# A nanobody against an MmcQ/YjbR family protein

The nanobody covered a largely helical surface of an MmcQ/YjbR family DNA-binding protein from Phenylobacterium sp., where leucines and an isoleucine lay among polar side chains.

Target sequence: MTSPPPAAVPQASALRAAIQAMPGAGGSPLALPSARGVTLWKVMGRMFAIQTDAPKNQSVILKCDPHLAEILKQQYAGVGHRSHLDRRFWISVTLDADVPLAETQRLVAHSYDLVRAGLTRKQKAELEALAT

Starting nanobody: QVQLQESGGGLVQAGGSLRLSCAASGRDFIIELMGWFRQAPGKEREFVAAIKWDDGSTYDADSVKGRFAISRDNAKNTVYLQMNSLKPEDTAVYYCAAVVTPLSSSSGALKIYWGQGTQVTVSS

Predicted structure:
């Protein structure tokens, strides 16, 4: 096989850029498990994504509607549960695998919206002000 | 936003067949996938089958594989579930589900919508 896939842009970089554009989203790279490359993405102090960007582990853990999660696990080998978080509500997505970038971006947005929906009315209003 | 209308449930003898239908209506959304879940009394809602709207790829739970077939009619925004070789264990309320991208959403976040459910009862 000659050329690499046309979408050779690493999904990890694209997701980081998309998350950084979300109102109130911020990340904290874990210091020094240098072999891990883990970023905790939060909105108003609530985690919505755990991104691992390491040489043999490019993945993201996301909050997900539990029934959508069941569908995704049927659709994609790259969707599963590889964390200590509640398996009903959290999925692991292997990046640069069988889940298209556009779908992974929609799942990150889905996770952000689920976490945002659980915030206080004041917190939600603060986020709406940032989006304008 | 999205309204889902199921039909085709009923009472059938074991070994029999039923065909469920679900039509999606409303505006300002892109259907990504439609499917079926079911819920027996005292149990949690469980996945049955789904079909990807753009290419028609299908996904079935192991418990129904080979007995149920999901299909679609894109022009009518309708999904079908052909249920063959029915067993008493298939008795449940069957819920249509639609996974959509709302056109009003700037983020593109997926949403899931549900029908009201249709009862399927399989007698021995």

Numbering runs sequentially along each chain. The nanobody's framework and CDR2 met the target between His67 and Gln75, while CDR3 reached target Leu68 and the helix bearing Arg106 and His110. All structures and effects here were computed, not measured. Each mutant was compared with the parent sequence, the best design up to that point.

## A50V + G108W

Binder Ala50, in CDR2, grazed target Ile71, and Gly108, in CDR3, grazed target Arg106 and Ala109. This mutant was predicted to bind less strongly. Val50 packed against Ile71, but the tryptophan added no contact and may have strained a loop suited to glycine.

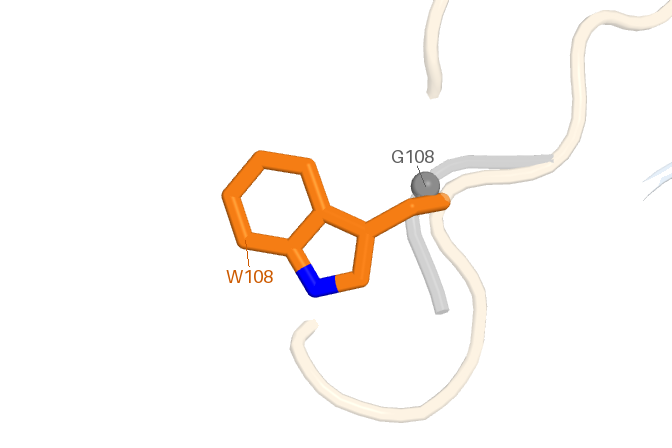
G108W, with no target residue near enough to draw; close-ups show old side chains gray, new ones orange and target residues blue. Dashes in these pictures mark polar contacts in a single prediction; a bond that most other predictions lack is treated as absent in the text.

## E32Q + S57G

Binder Glu32, in CDR1, brushed target Arg106; Ser57, in CDR2, made no steady contact. Predicted affinity improved, and both edits were kept. Gln32 packed against Arg106, suggesting that acidity was unnecessary there, though Gly57, still out of contact, may have contributed.

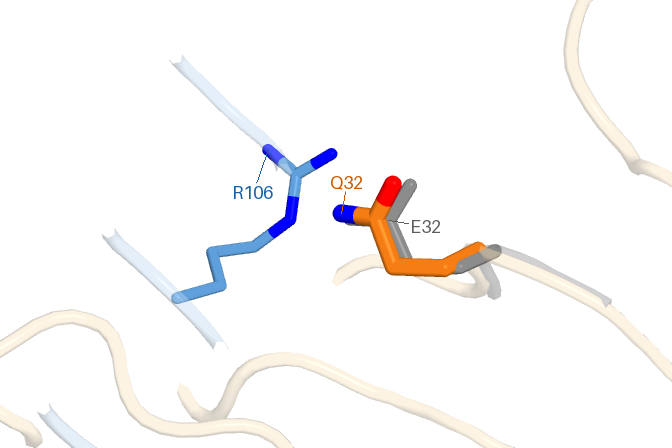
E32Q beside target Arg106.

## Y59V + I112R

Binder Tyr59, in CDR2, rested on target Gln74 and Gln75, while Ile112, in CDR3, skimmed target Asp65, His67 and Leu68. With these edits, predicted recognition deteriorated sharply. No reliable pose emerged; valine may have been too short, or arginine unwelcome near Leu68.

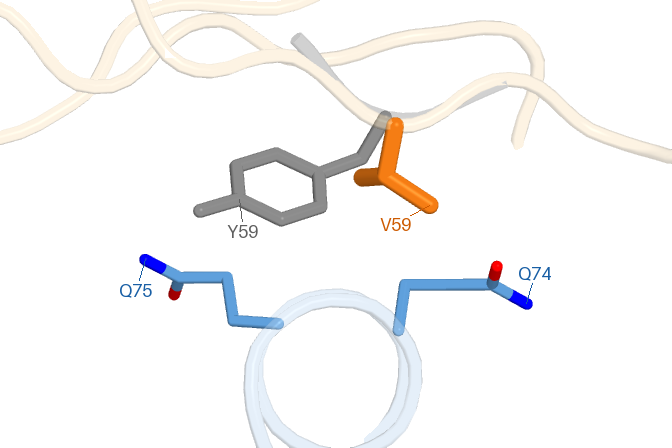
Y59V overlaid on the parent pose, with target Gln74 and Gln75.

## Y59R + G108A

These edits replaced the binder's tyrosine on target Gln74 and Gln75 and its glycine near Arg106. The result was a steep decline in predicted binding. Arg59 kept the packing and hydrogen-bonded to the Gln74 backbone, and Ala108 remained peripheral, so the contacts did not explain the loss.

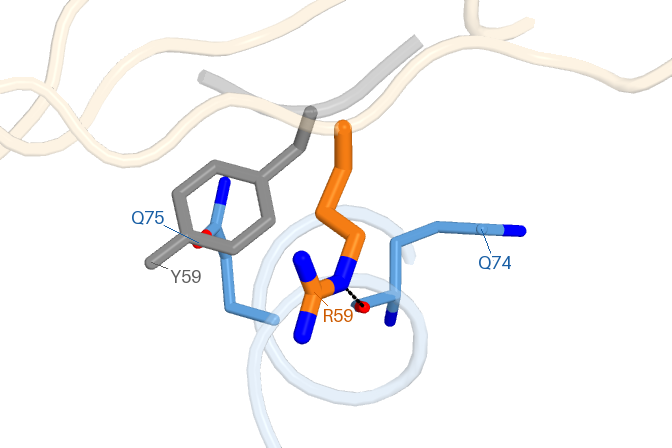
Y59R with target Gln74 and Gln75.

## K52F + Y59F

Binder Lys52, in CDR2, lightly touched target Gln75 and Tyr76, beside Tyr59 on the glutamines. The mutant was expected to bind far less strongly. It had no dependable pose, perhaps because both edits removed polar groups facing a polar patch.

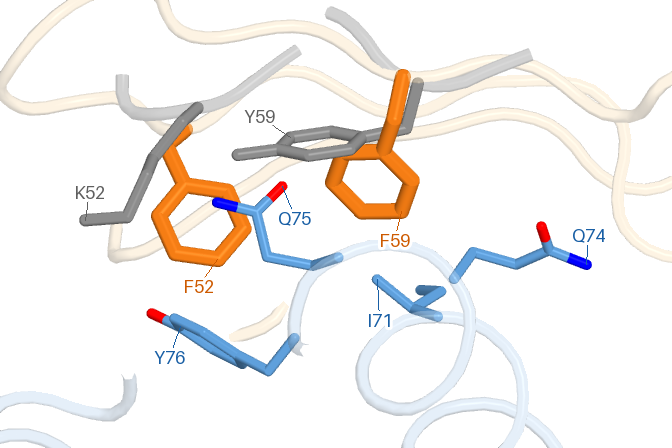
K52F + Y59F with target Ile71, Gln74, Gln75 and Tyr76.

## L33A + S107T

Binder Leu33, in CDR1, packed on target Ile71 and Gln75; Ser107, in CDR3, grazed target Ala109 and Asp113. Modelled affinity improved, and both edits entered the parent sequence. Thr107 packed on target Tyr112 and hydrogen-bonded to Asp113. Ala33 gave up packing, but binder Lys52 settled onto target Gln75 and Tyr76, possibly because the smaller side chain let the interface shift.

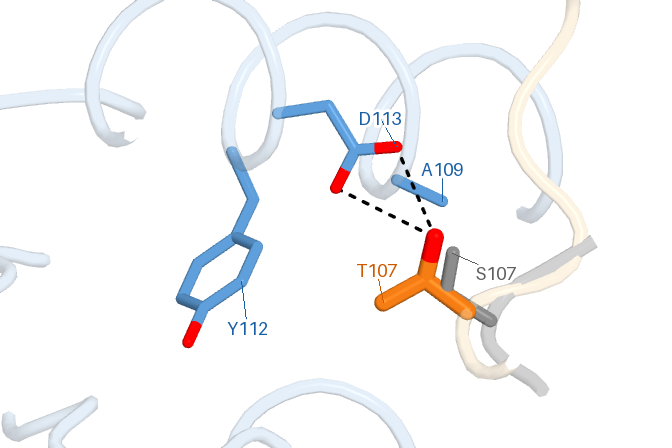
S107T with target Ala109, Tyr112 and Asp113.

## I30E + L103R

Neither binder Ile30, in CDR1, nor Leu103, in CDR3, touched the target steadily. Recognition was predicted to improve, and the pair was carried forward. The new residues also stayed out of contact, so they presumably acted through loop shape. Binder Thr101 and Ser106 engaged target Arg106 as Gln32 lost its packing there, and Thr107 traded target Tyr112 and Asp113 for Ala102.

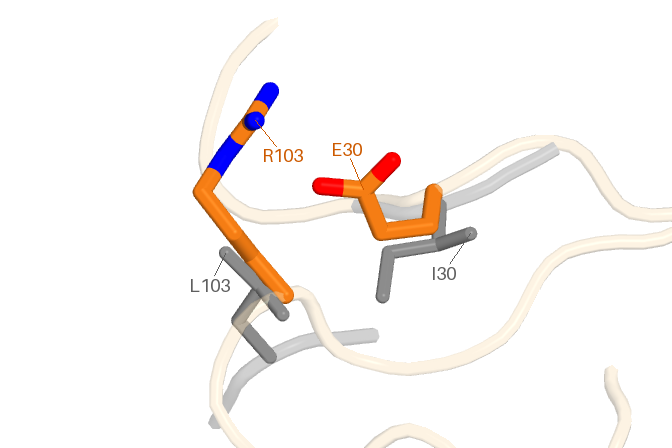
I30E + L103R, with no target residue near enough to draw.

## S106E + A109W

Binder Ser106 made a backbone hydrogen bond with target Arg106, and binder Ala109 packed on target Ala109 and His110. Introducing these edits brought a large decline in computed binding. Glu106 lost contact and Trp109 only brushed target Asp113, as though its bulk had displaced the loop.

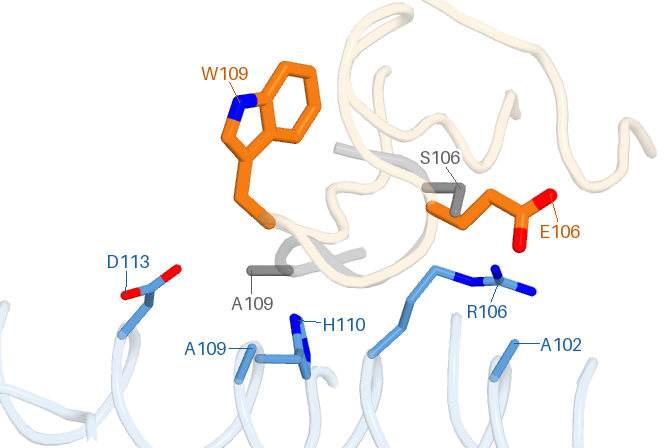
S106E + A109W with target Ala102, Arg106, Ala109, His110 and Asp113.

## G108Y + A109T

Binder Gly108 skirted target Arg106, next to the binder alanine packed against the helix. This mutant was predicted to bind much less strongly. Thr109 added a hydrogen bond to the target His110 backbone, but Tyr108 gained nothing, and binder Ser106 and Thr107 lost their contacts, suggesting a distorted loop.

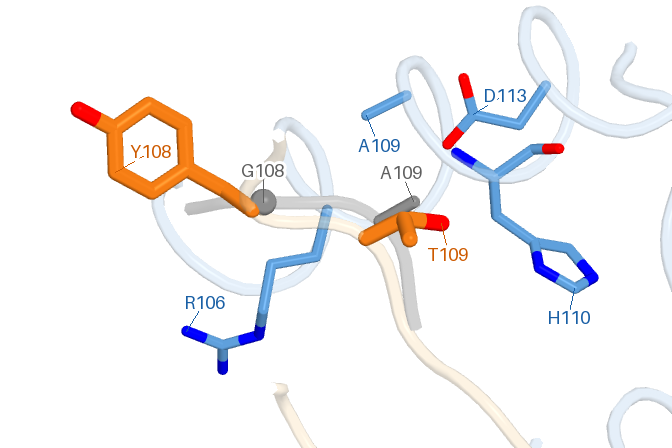
G108Y + A109T with target Arg106, Ala109, His110 and Asp113.

## Y59Q + S106Q

Binder Tyr59 lay on target Gln74 and Gln75, and Ser106 bonded to target Arg106. Predicted affinity was essentially unaltered, and the parent sequence stayed. Both new glutamines preserved those contacts, so an aromatic ring at 59 appeared dispensable.

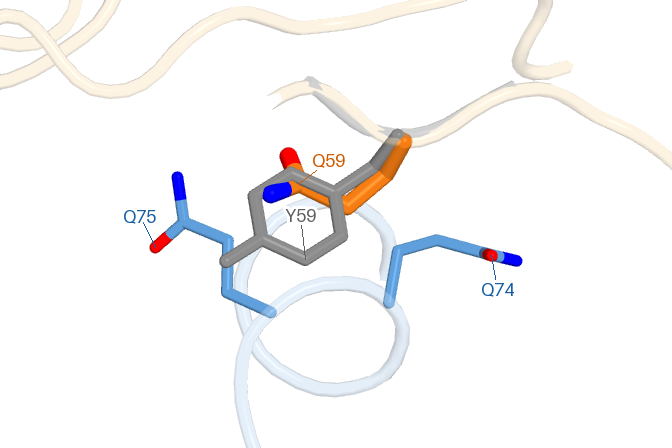
Y59Q with target Gln74 and Gln75.

## S106N + L110S

Binder Leu110, in CDR3, nestled among target Leu68, Arg106 and Leu107, with a backbone hydrogen bond to His110; Ser106 also held Arg106. Once both were changed, modelled recognition deteriorated severely. No convincing pose remained, plausibly because serine could not fill the leucine's hydrophobic niche.

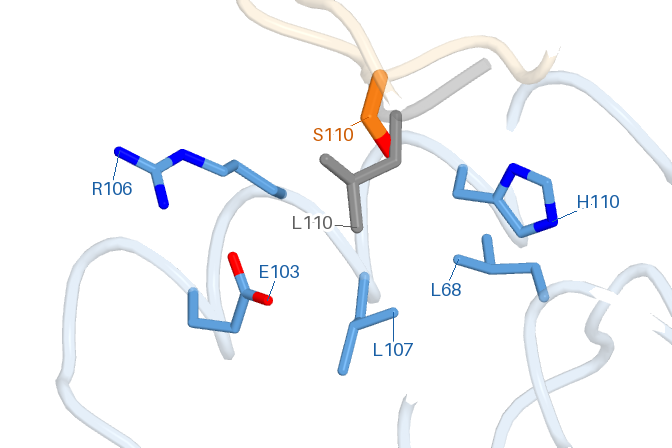
L110S overlaid on the parent pose, with target Leu68, Glu103, Arg106, Leu107 and His110.

## V99M + S106Y

Binder Val99, in CDR3, sat on target Leu68, and Ser106 met target Arg106 through the backbone. These edits gave a decline in predicted binding. Met99 also reached target Ile71, and Tyr106 added packing and a hydrogen bond. However, binder Ala109 left target His110, so the extra bulk may have unseated CDR3.

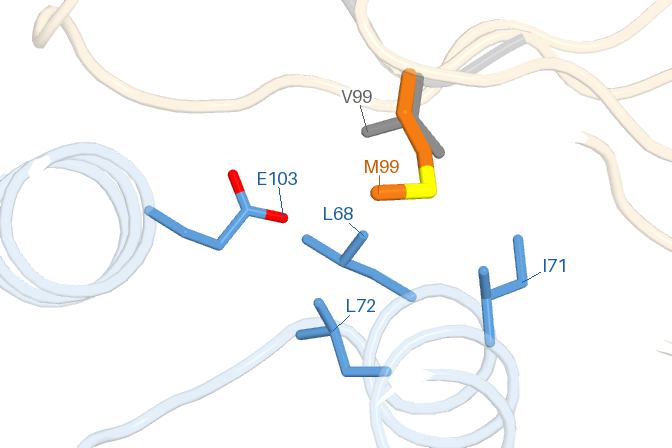
V99M with target Leu68, Ile71, Leu72 and Glu103.

## A109M + L110S

Binder Ala109 lay against target Ala109 and His110, and Leu110 against target Leu68, Arg106 and Leu107. The mutant was predicted to bind far more weakly. Its pose was unreliable, as with the earlier L110S mutant, although methionine may also have crowded the helix.

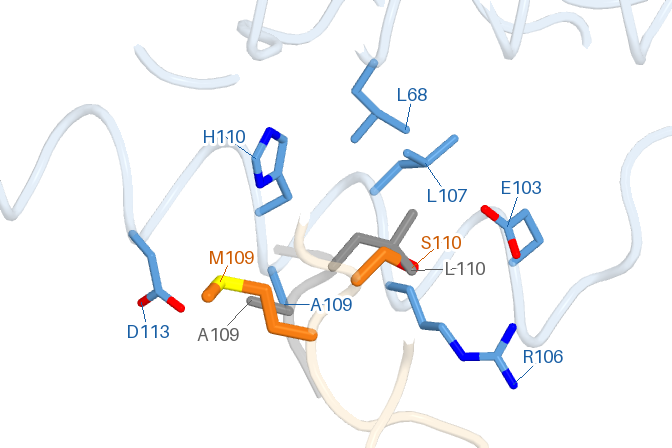
A109M + L110S with target Leu68, Arg106, Leu107, Ala109 and His110.

## Y59L + L110H

Binder Tyr59 covered target Gln74 and Gln75, and Leu110 occupied the niche beside target Leu68. Computed affinity was badly compromised. Leu59 kept its packing, while the new histidine stayed in the niche and hydrogen-bonded to target Glu103. Burying a polar ring among leucines may have cost more than that bond repaid.

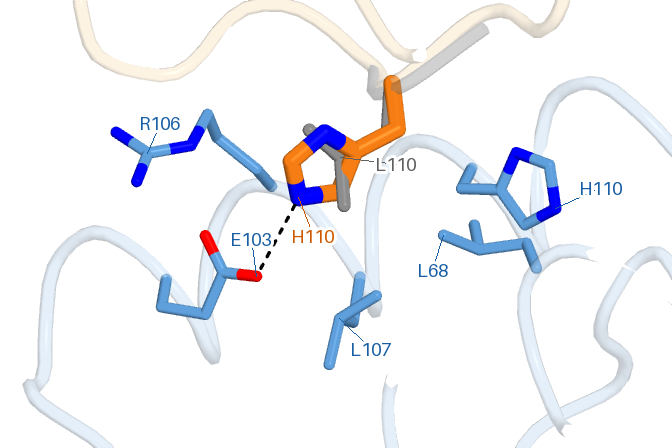
L110H with target Leu68, Glu103, Arg106, Leu107 and His110.

## V99E + A109I

Binder Val99 touched target Leu68, and binder Ala109 touched target Ala109 and His110. Recognition was expected to deteriorate markedly with this pair. No trustworthy pose was found; a charge against leucine or a branched side chain against the helix could each have been responsible.

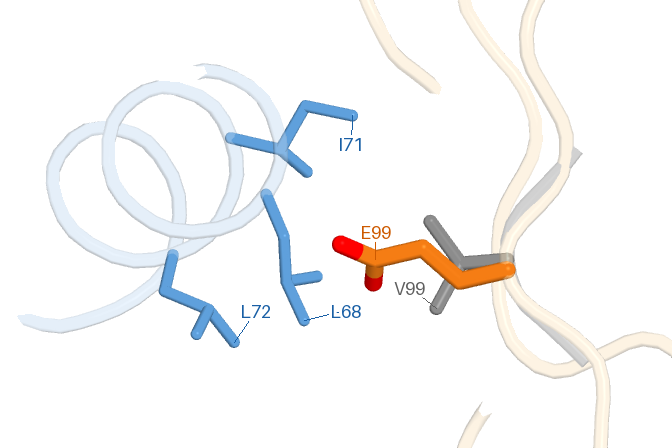
V99E overlaid on the parent pose, with target Leu68, Ile71 and Leu72.

## Y59H + G108V

Binder Tyr59 packed on the two target glutamines, and Gly108 grazed target Arg106 and Ala109. Changing them produced a decline in modelled binding. His59 added a hydrogen bond to the Gln74 backbone, but binder Ser106 and Thr107 lost their hold, again suggesting that the loop preferred glycine at 108.

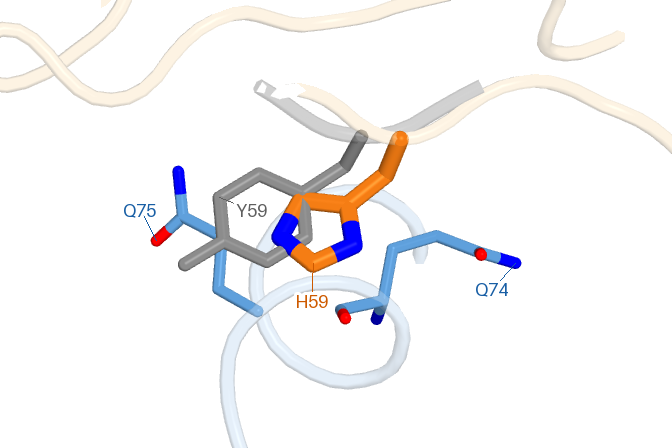
Y59H with target Gln74 and Gln75.

## V99W + T107N

Binder Val99 rested on target Leu68, and Thr107 on target Ala102 and Gln105. This mutant was expected to bind much less strongly. It lacked a credible pose, perhaps because tryptophan overfilled the valine's space, though the asparagine was never tested alone.

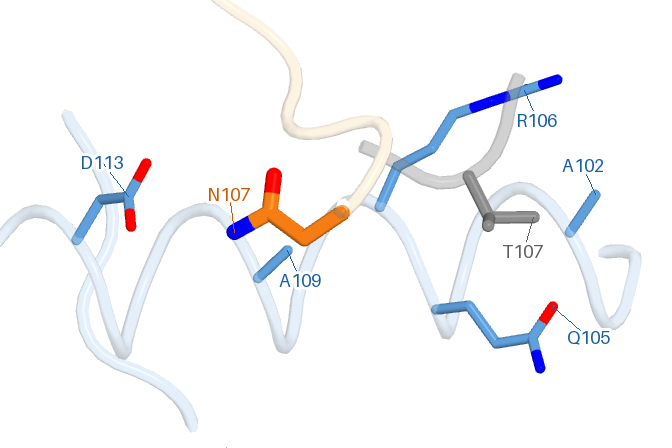
T107N overlaid on the parent pose, with target Ala102, Gln105, Arg106, Ala109 and Asp113.

## I30E + E32Q + L33A + S57G + L103R + S107T

The best design carried these six edits and was predicted to bind far better than the starting nanobody. In its final, confidently modelled interface, binder Gln32 hydrogen-bonded to target Arg106.

Final nanobody: QVQLQESGGGLVQAGGSLRLSCAASGRDFEIQAMGWFRQAPGKEREFVAAIKWDDGGTYDADSVKGRFAISRDNAKNTVYLQMNSLKPEDTAVYYCAAVVTPRSSSTGALKIYWGQGTQVTVSS

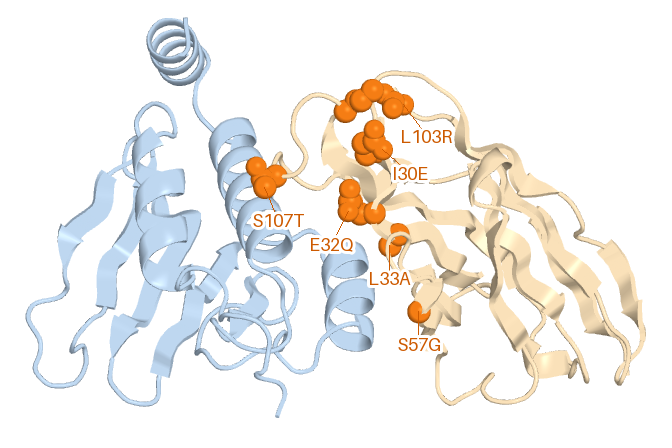
The final complex, target pale blue and binder pale orange, with side chains that differ from the start as orange spheres.

## What this target wants from a binder

Because edits came in pairs, individual preferences remained inferences. The predictions favored leucine at binder 110, against target Leu68, Arg106 and Leu107, and compact valine at 99, also on Leu68. They favored glycine at 108 and alanine at 109, with binder Gln32, Thr101 and Ser106 around target Arg106, and Thr107 on Ala102 and Gln105.

Binder Phe37, Arg45, Phe47, Ile112 and Trp114 together covered the target's His67 to Gln74 face; of these, only Ile112 was ever changed. Target Gln74 to Tyr76 suited binder Lys52 and either tyrosine or glutamine at 59, both long enough to pack and polar at the tip.

The predictions argued against enlarging binder positions 99, 108 or 109, making 110 polar, or accepting a new hydrogen bond at the expense of CDR3's fit.